# An antibody Fv against a DUF1659 domain-containing protein

The target is a DUF1659 domain-containing protein from Phascolarctobacterium.

Target sequence: MTINQQLIKRSLVINVEDGVNADGSTRTKSRTYSEIKEDSQVDKLFEAGNALAGLMANNMVNIMLNDRSELVEE

Starting Fv, numbered sequentially along each chain: VH: QVQLVQSGAEVKKPGASVKVSCKASGYTFTDYDIHWVRQAPGQGLEWMGIILTSSGATKYAPRLQDRVTMTRDTSTSTVYMELSSLRSEDTAVYYCAREDEDSGVMLYWGQGTTVTVSS VL: DVVMTQSPLSLPVTLGQPASISCKSSQSLLLGDVIHLLNWFQQRPGQSPRRLIYEVSNRDSGVPDRFSGSGSGTDFTLKISRVEAEDVGVYYCMQNIQIPFTFGQGTRLEIK

The two are predicted to dock like this:
């Protein structure tokens, strides 16, 4: 019996600074690009994230992937 | 539900300025940015710029940069677009639109504000 | 600026038949070999624009599945599998890969 992990949804998430919270900590917000191709490579995703952040007026914090996978039996 | 309600129609002479308001409701105003798009009669759509409602920072289309100013008032959840030195070719319907988180592209639109510039 | 060119500009279609609208960009809309930043809007007569599709093929909530988008690089297509009376209006493609964001000239869809 073999259990495989099958990626079914991928999103690219760009986190940016977005002002200051009431307690003085940095407020952040996310810009999420959904429906990223399942076979995309992480170095290309990082390149895209930096380019997208360059279009924003906000300072970038980081670039993240949000992946959802199904476990399936073969 | 997300709503964007804009101020009423304006008639202006060349050389004047116009300030259009866009009041947001149904969501946390400072969480999402607002775009402005205009449409001349019988013509296509022209993106004018974006304002970041949290900070007030803006980016404008280079063609309009010298004449457009976008501001916001977080206490009233309202965005403003002011266009100065009006010309007849500025006659258009002006739309405000809120982007969505998933794309950064206009999703929720105001009803539009007709600005007529005539001599 | 990225120039977006639509064809045809006028598209008369028989009710119930398919329709296809082409959009071509002056440069690739593919960012980092990962994502195409091409969107489709519909403007019904007398109404504000309505987004139909983002990132080439993703339908927004409430958009009928008879609308589909495809394409890559510089060539994109919006298809309506069976045109209905409510589909009358002007359709615009738009790129958001660089500022200023730019729209195609529009394609006016009419029932003949």
């Amino acid at each position: 019996m073999t259990i495989n992990q099958q990626l079914i949804k991928r999103s690219l998430v760009i986190n940016v600074e977005d002002g200051v919270n009431a307690d003085g900590s940095t407020r952040t917000k996310s810009r999420t690009y959904s429906e990223i191709k399942e076979d995309s490579q992480v170095d290309k995703l990082f390149e895209a994230g930096n380019a997208l952040a360059g279009l924003m007026a906000n300072n970038m914090v980081n670039i993240m992937l949000n992946d959802r996978s199904e476990l399936v039996e073969e | 539900q997300v709503q964007l309600v804009q101020s009423g129609a304006e008639v202006k002479k060349p050389g004047a300025s116009v300030k259009v308001s866009c009041k947001a409701s149904g969501y946390t105003f400072t969480d999402y940015d607002i775009h402005w798009v205009r449409q001349a009669p019988g013509q296509g759509l022209e993106w004018m710029g974006i304002i970041l409602t949290s900070s007030g920072a803006t980016k404008y289309a280079p063609r309009l940069q010298d004449r457009v100013t976008m501001t916001r008032d977080t206490s009233t959840s309202t965005v403003y677009m002011e266009l100065s030195s009006l010309r007849s070719e500025d006659t258009a319907v002006y739309y405000c639109a809120r982007e969505d988180e998933d794309s950064g592209v206009m999703l929720y639109w105001g009803q539009g504000t007709t600005v007529t510039v005539s001599s | 600026d990225v120039v977006m060119t639509q064809s045809p500009l006028s598209l008369p279609v028989t009710l119930g038949q398919p329709a296809s609208i082409s959009c071509k960009s002056s440069q690739s809309l593919l960012l980092g070999d990962v994502i195409h930043l091409l969107n489709w809007f519909q403007q019904r007569p007398g109404q504000s624009p309505r987004r139909l599709i983002y990132e080439v093929s993703n339908r927004d909530s409430g958009v009928p599945d008879r609308f589909s988008g495809s394409g890559s690089g510089t060539d994109f297509t919006l298809k309506i599998s069976r045109v209905e009376a409510e589909d009358v209006g002007v359709y615009y493609c738009m790129q958001n890969i660089q500022i200023p964001f730019t729209f195609g000239q529009g394609t006016r869809l009419e029932i003949k």

Every structure and binding outcome here is a computed prediction, not a measurement.

## The helix face and the strands

Step 1. How does a variant with light-chain G32->S and I99->L compare with the starting design in affinity?

Result: It is predicted to outperform it. In CDR-L1, glycine only grazes the target's helix, whereas serine rests against E47 and A48. In CDR-L3, leucine settles against target L55, which isoleucine hardly reaches. Both mutations plausibly improve the fit, though their shares cannot be separated, and heavy-chain K59 loses a hydrogen bond to the target's L55 backbone. This variant becomes the parent, the best design so far, on which further mutations are made.

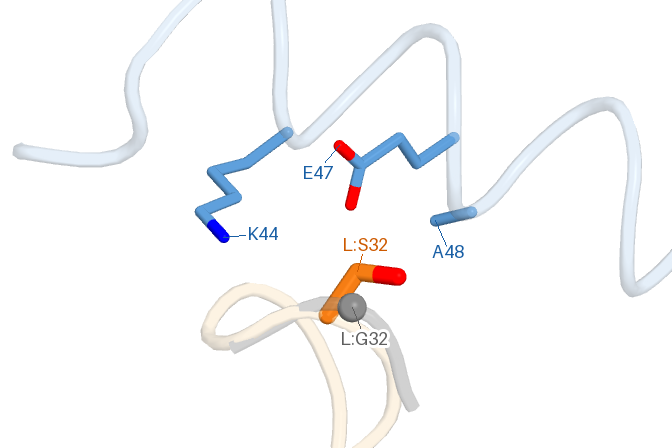
Light-chain G32->S beside target K44, E47 and A48, with the old residue in gray, the new in orange and the target's in blue. Only one of the repeated predictions is pictured each time, with dashes for its possible hydrogen bonds; the text counts only contacts that most of the models share.

Step 2. Do heavy-chain T30->Y and light-chain L31->Y weaken binding?

Result: Yes, in the prediction they do. In the parent, heavy-chain T30 hydrogen-bonds to target R27, and light-chain L31 lies against A48, A51 and L52 of the target's helix. The variant cannot be placed reliably on the target, so there are no new contacts to explain the loss. The parent stays.

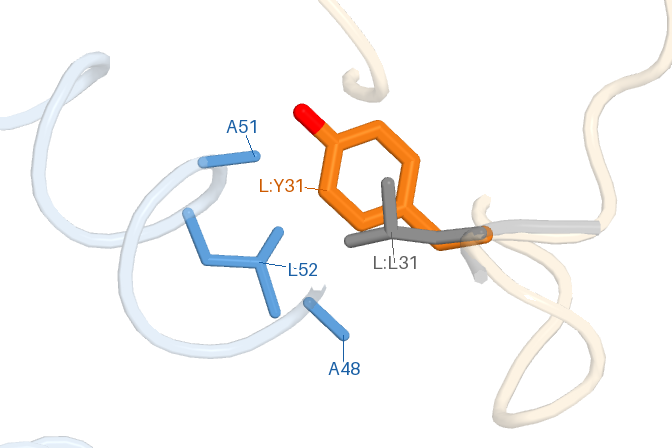
Light-chain L31->Y with target A48, A51 and L52.

Step 3. Would heavy-chain D102->I with light-chain V34->A make binding worse or better?

Result: Worse, as modelled. Light-chain V34 nestles against target S40, K44 and L45, and its backbone hydrogen-bonds to that of K37. Alanine loses the bond and only skims the site. Heavy-chain position 102 makes little contact either way, so the shortened valine is the likelier cause, though it is not tested alone. Neither mutation is kept.

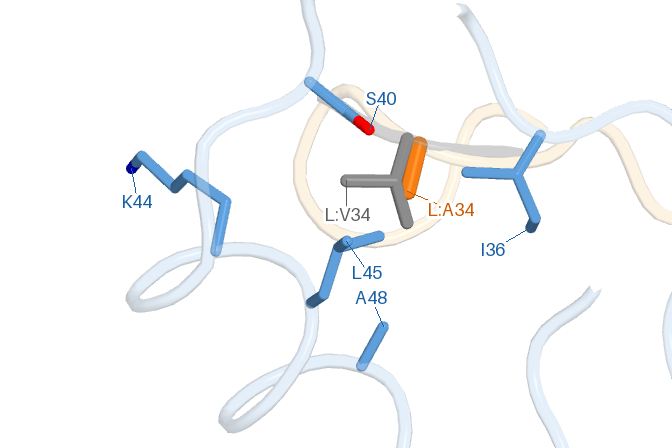
Light-chain V34->A among target I36, S40, K44, L45 and A48.

Step 4. Suppose we introduce heavy-chain S54->K and light-chain I35->V. What happens to binding?

Result: Predicted binding decreases. Heavy-chain S54 hydrogen-bonds to the side chain and backbone of target D18. Lysine still touches D18, but gives up those bonds and brings its positive charge near target R27. Meanwhile, valine at light-chain 35 keeps contact with target I36 and loses Y33. Either change could be costly, and both are dropped.

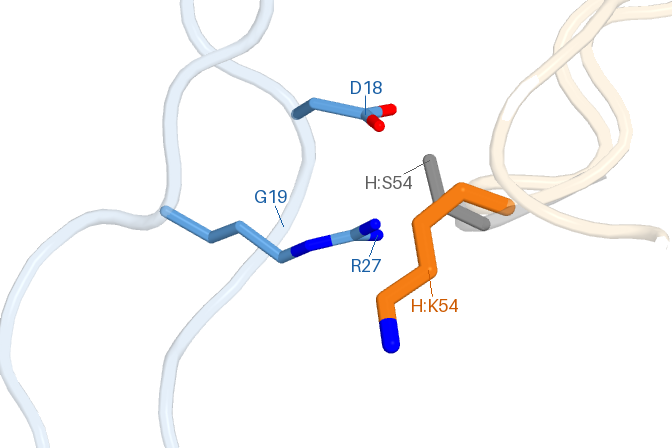
Heavy-chain S54->K with target D18, G19 and R27.

Step 5. How does light-chain S32->K compare with the parent in affinity?

Result: Its computed affinity matches the parent's closely. Lysine lies against target E47 and A48 just as serine does, and forms no salt bridge with the glutamate. A nearby opposite charge, it seems, does not guarantee a gain. Serine stays.

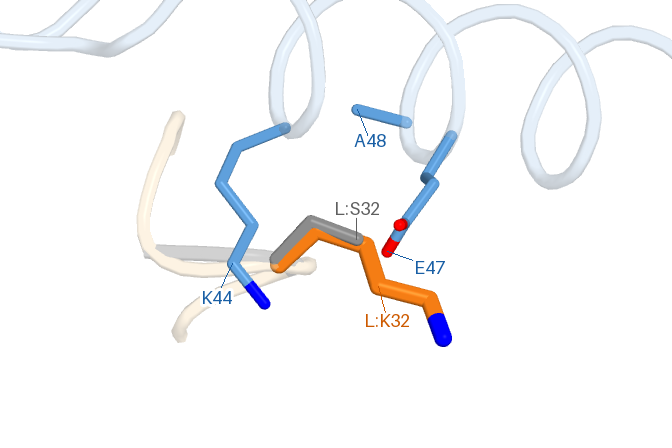
Light-chain S32->K beside target K44, E47 and A48.

Step 6. Does light-chain L31->F weaken binding?

Result: Yes, it is predicted to. Phenylalanine meets the same target residues as leucine: A48, A51 and L52. Contacts shift elsewhere, with heavy-chain S54 trading a hydrogen bond to target D18 for one to R27, and heavy-chain E99 gaining a salt bridge to target K29. These mixed changes do not clearly explain the loss, but a rigid ring may fit this helix less comfortably. Leucine stays.

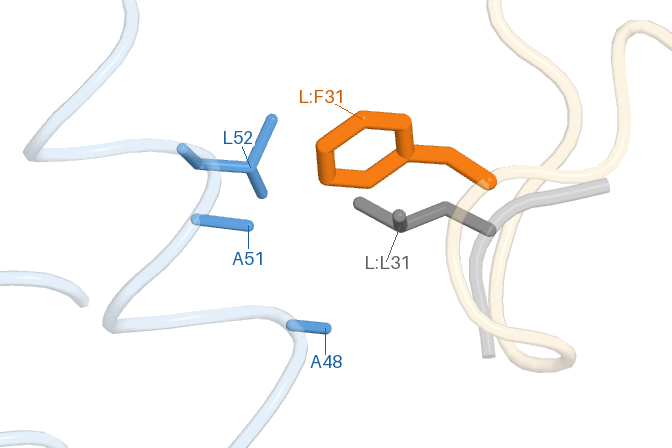
Light-chain L31->F against target A48, A51 and L52.

## The target's loop and its surroundings

Step 7. Would light-chain N58->S make this Fv worse or better at binding?

Result: Better, by prediction. In CDR-L2, asparagine simply touches E35 in the target's loop, while serine's small hydroxyl side chain hydrogen-bonds to it. Light-chain I35 and E55 also gain contact with that glutamate, and E55 bonds to its backbone. This closer engagement appears to outweigh a lost salt bridge between heavy-chain D33 and target R31. The mutation joins the parent.

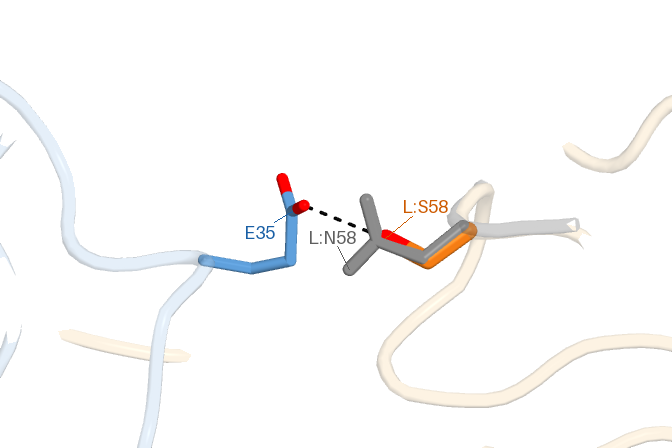
Light-chain N58->S with target E35.

Step 8. If we introduce heavy-chain K59->W and light-chain E55->Y, what happens to binding?

Result: Modelled binding decreases sharply. In the parent, heavy-chain K59 hydrogen-bonds to the target's backbone at G54 and M56, and light-chain E55 does so at E35. Bulky aromatics would probably struggle to reproduce those bonds. With no dependable structure for the variant's complex, however, we cannot see what gives way. Both mutations are discarded.

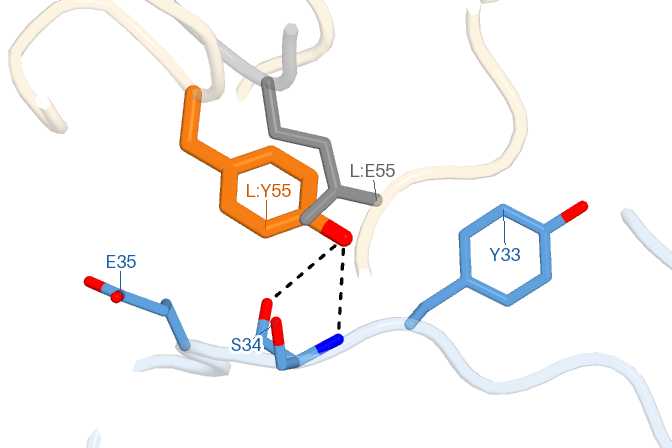
Light-chain E55->Y with target Y33, S34 and E35.

Step 9. How does heavy-chain T30->Y, on its own, compare with the parent?

Result: Predicted affinity is about the same. This CDR-H1 position holds target R27 through a backbone hydrogen bond, which survives the swap, and the ring's added contact with R27 brings no evident benefit. That points toward light-chain L31->Y as the trouble in step 2, although the parent has changed since. Threonine stays.

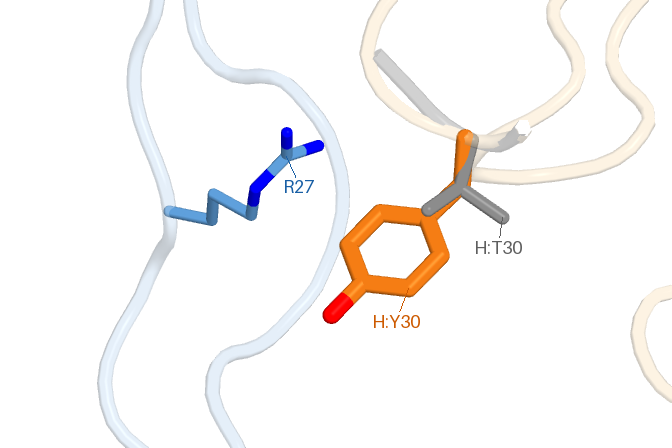
Heavy-chain T30->Y beside target R27.

Step 10. Does light-chain H36->D weaken binding?

Result: No, it strengthens predicted binding. Histidine has no lasting contact with the target, whereas aspartate forms a salt bridge with K37 in the loop. Light-chain E55 also gains contact with target Y33 and a hydrogen bond to the S34 backbone, and heavy-chain D102 pairs backbone to backbone with target T32. The new charge pair may help seat this whole stretch. The aspartate is carried forward.

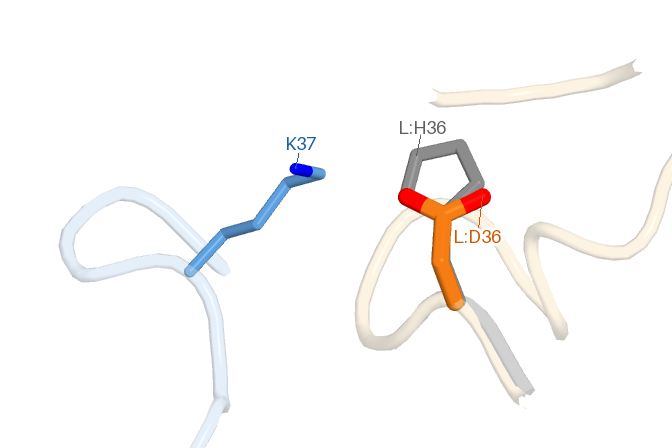
Light-chain H36->D with target K37.

Step 11. Would heavy-chain F29->S make binding worse or better?

Result: Neither, as computed. Phenylalanine and serine both lack steady contact with the target, which may explain the tolerance. Backbone hydrogen bonds from heavy-chain T30 to target R27 and from heavy-chain D102 to target T32 disappear without a clear cost. The parent is unchanged.

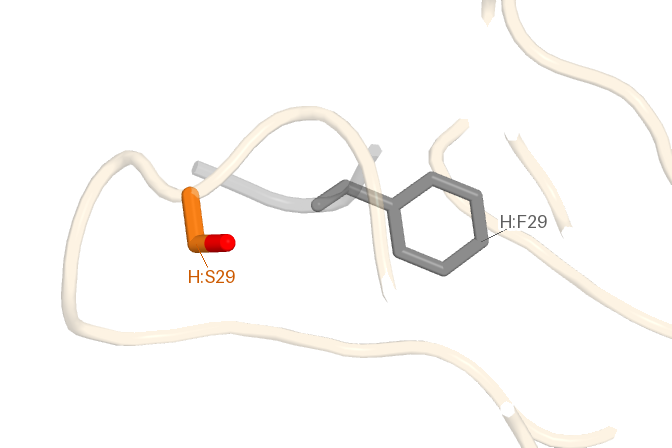
Heavy-chain F29->S, with no target residue near enough to be drawn.

## Along the helix and around target Y33

Step 12. Suppose we make light-chain L31->H. What happens to binding?

Result: It is expected to decrease. Histidine keeps contact with target A48 and L52 but loses A51, and heavy-chain D102 loses its backbone bond to target T32. A polar ring is a poor chemical match for this nonpolar patch. Since nonpolar phenylalanine also falls short, leucine's branched shape probably matters too, and the parent keeps it.

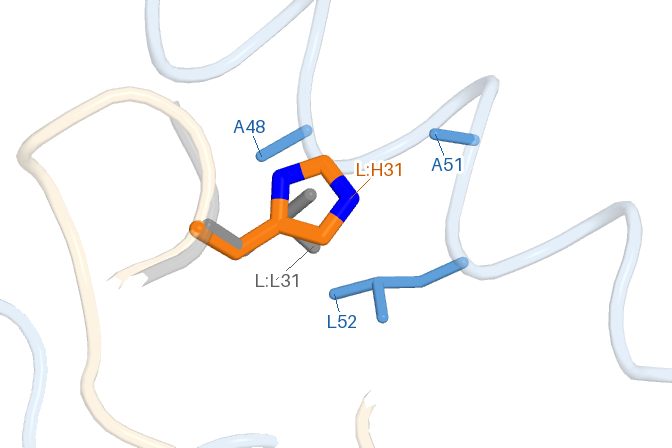
Light-chain L31->H with target A48, A51 and L52.

Step 13. How does a variant with light-chain V34->I and E55->F compare with the parent?

Result: It falls far short in predicted affinity. Isoleucine retains valine's contacts and adds target I36 and A48. Phenylalanine still lies against target Y33 and E35, but cannot make glutamate's hydrogen bonds to the S34 and E35 backbone. The salt bridge from light-chain D36 to target K37 also goes. This step and step 8 both put an aromatic at light-chain 55, which casts suspicion there, but neither isolates it, and isoleucine could be crowding its site. The parent stands.

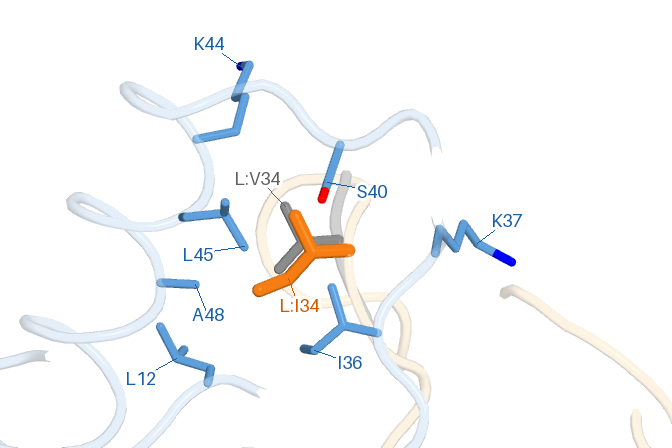
Light-chain V34->I among target residues including I36, K37, S40, K44, L45 and A48.

Step 14. Do heavy-chain S103->N and light-chain I97->M weaken binding?

Result: No, together they strengthen modelled binding. In CDR-H3, serine only brushes the target's strand at R31, T32 and Y33, while the longer asparagine rests against Y33. Light-chain position 97 stays at the fringe of target L55 with either side chain. The Y33 contact is the visible difference, but the gain belongs to the pair, and both enter the parent.

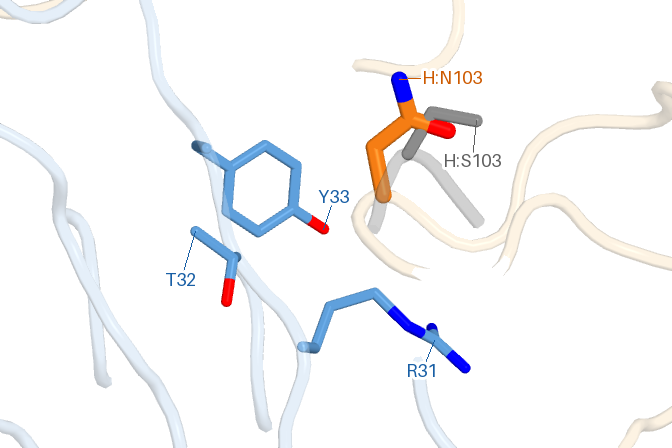
Heavy-chain S103->N beside target R31, T32 and Y33.

Step 15. Would light-chain L99->T make binding worse or better?

Result: Worse, in the prediction. Leucine sits against target L55, which the shorter, more polar threonine scarcely reaches. Heavy-chain K59 also loses contact with target M56 and A57, including its hydrogen bond to the M56 backbone. Isoleucine made little contact here as well, so leucine's reach and shape seem to count along with its hydrophobicity. Leucine stays.

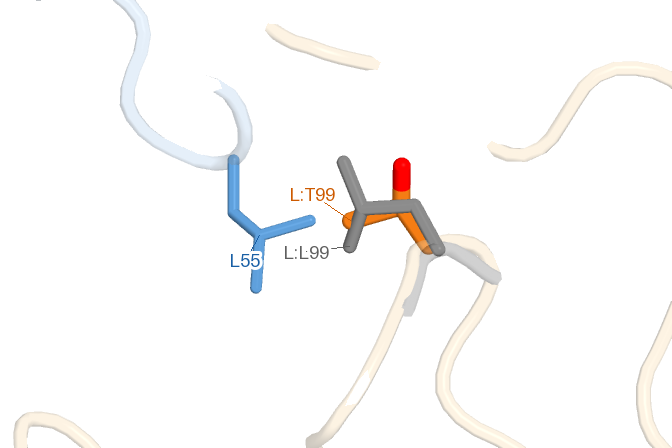
Light-chain L99->T with target L55.

## The whole interface

The best design in the series is the variant from step 14, carrying light-chain G32->S, H36->D, N58->S, I97->M and I99->L, plus heavy-chain S103->N. It is predicted to bind far better than the start, with a confidently modelled interface.

Final Fv: VH: QVQLVQSGAEVKKPGASVKVSCKASGYTFTDYDIHWVRQAPGQGLEWMGIILTSSGATKYAPRLQDRVTMTRDTSTSTVYMELSSLRSEDTAVYYCAREDEDNGVMLYWGQGTTVTVSS VL: DVVMTQSPLSLPVTLGQPASISCKSSQSLLLSDVIDLLNWFQQRPGQSPRRLIYEVSSRDSGVPDRFSGSGSGTDFTLKISRVEAEDVGVYYCMQNMQLPFTFGQGTRLEIK

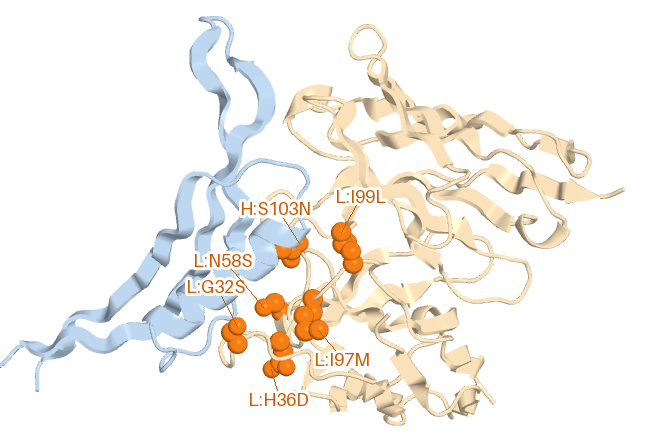
The final complex, with the target in pale blue, the Fv in pale orange and side chains that differ from the start as orange spheres.

What does this target want from a binder? Along its helix, the predictions favor well-fitted aliphatic side chains: light-chain L31 against target A48, A51 and L52, light-chain V34 against K44 and L45, and light-chain L99 against L55. Light-chain 32 accepts serine or lysine.

At the target's loop, they favor polar partners: light-chain D36 for the charge of K37, light-chain S58 for a hydrogen bond to E35, and light-chain E55 for the S34 and E35 backbone. On the strands, acidic heavy-chain D31, D33 and E99 meet the target's basic R27, K29 and R31, while heavy-chain S54 bonds to D18 and heavy-chain N103 rests on Y33.

The predictions disfavor rings at light-chain 31 and threonine at light-chain 99. Less certainly, because the mutations come in pairs, they argue against shrinking light-chain V34 or I35, placing a positive charge near target R27, and replacing the backbone-binding light-chain E55 or heavy-chain K59 with aromatics.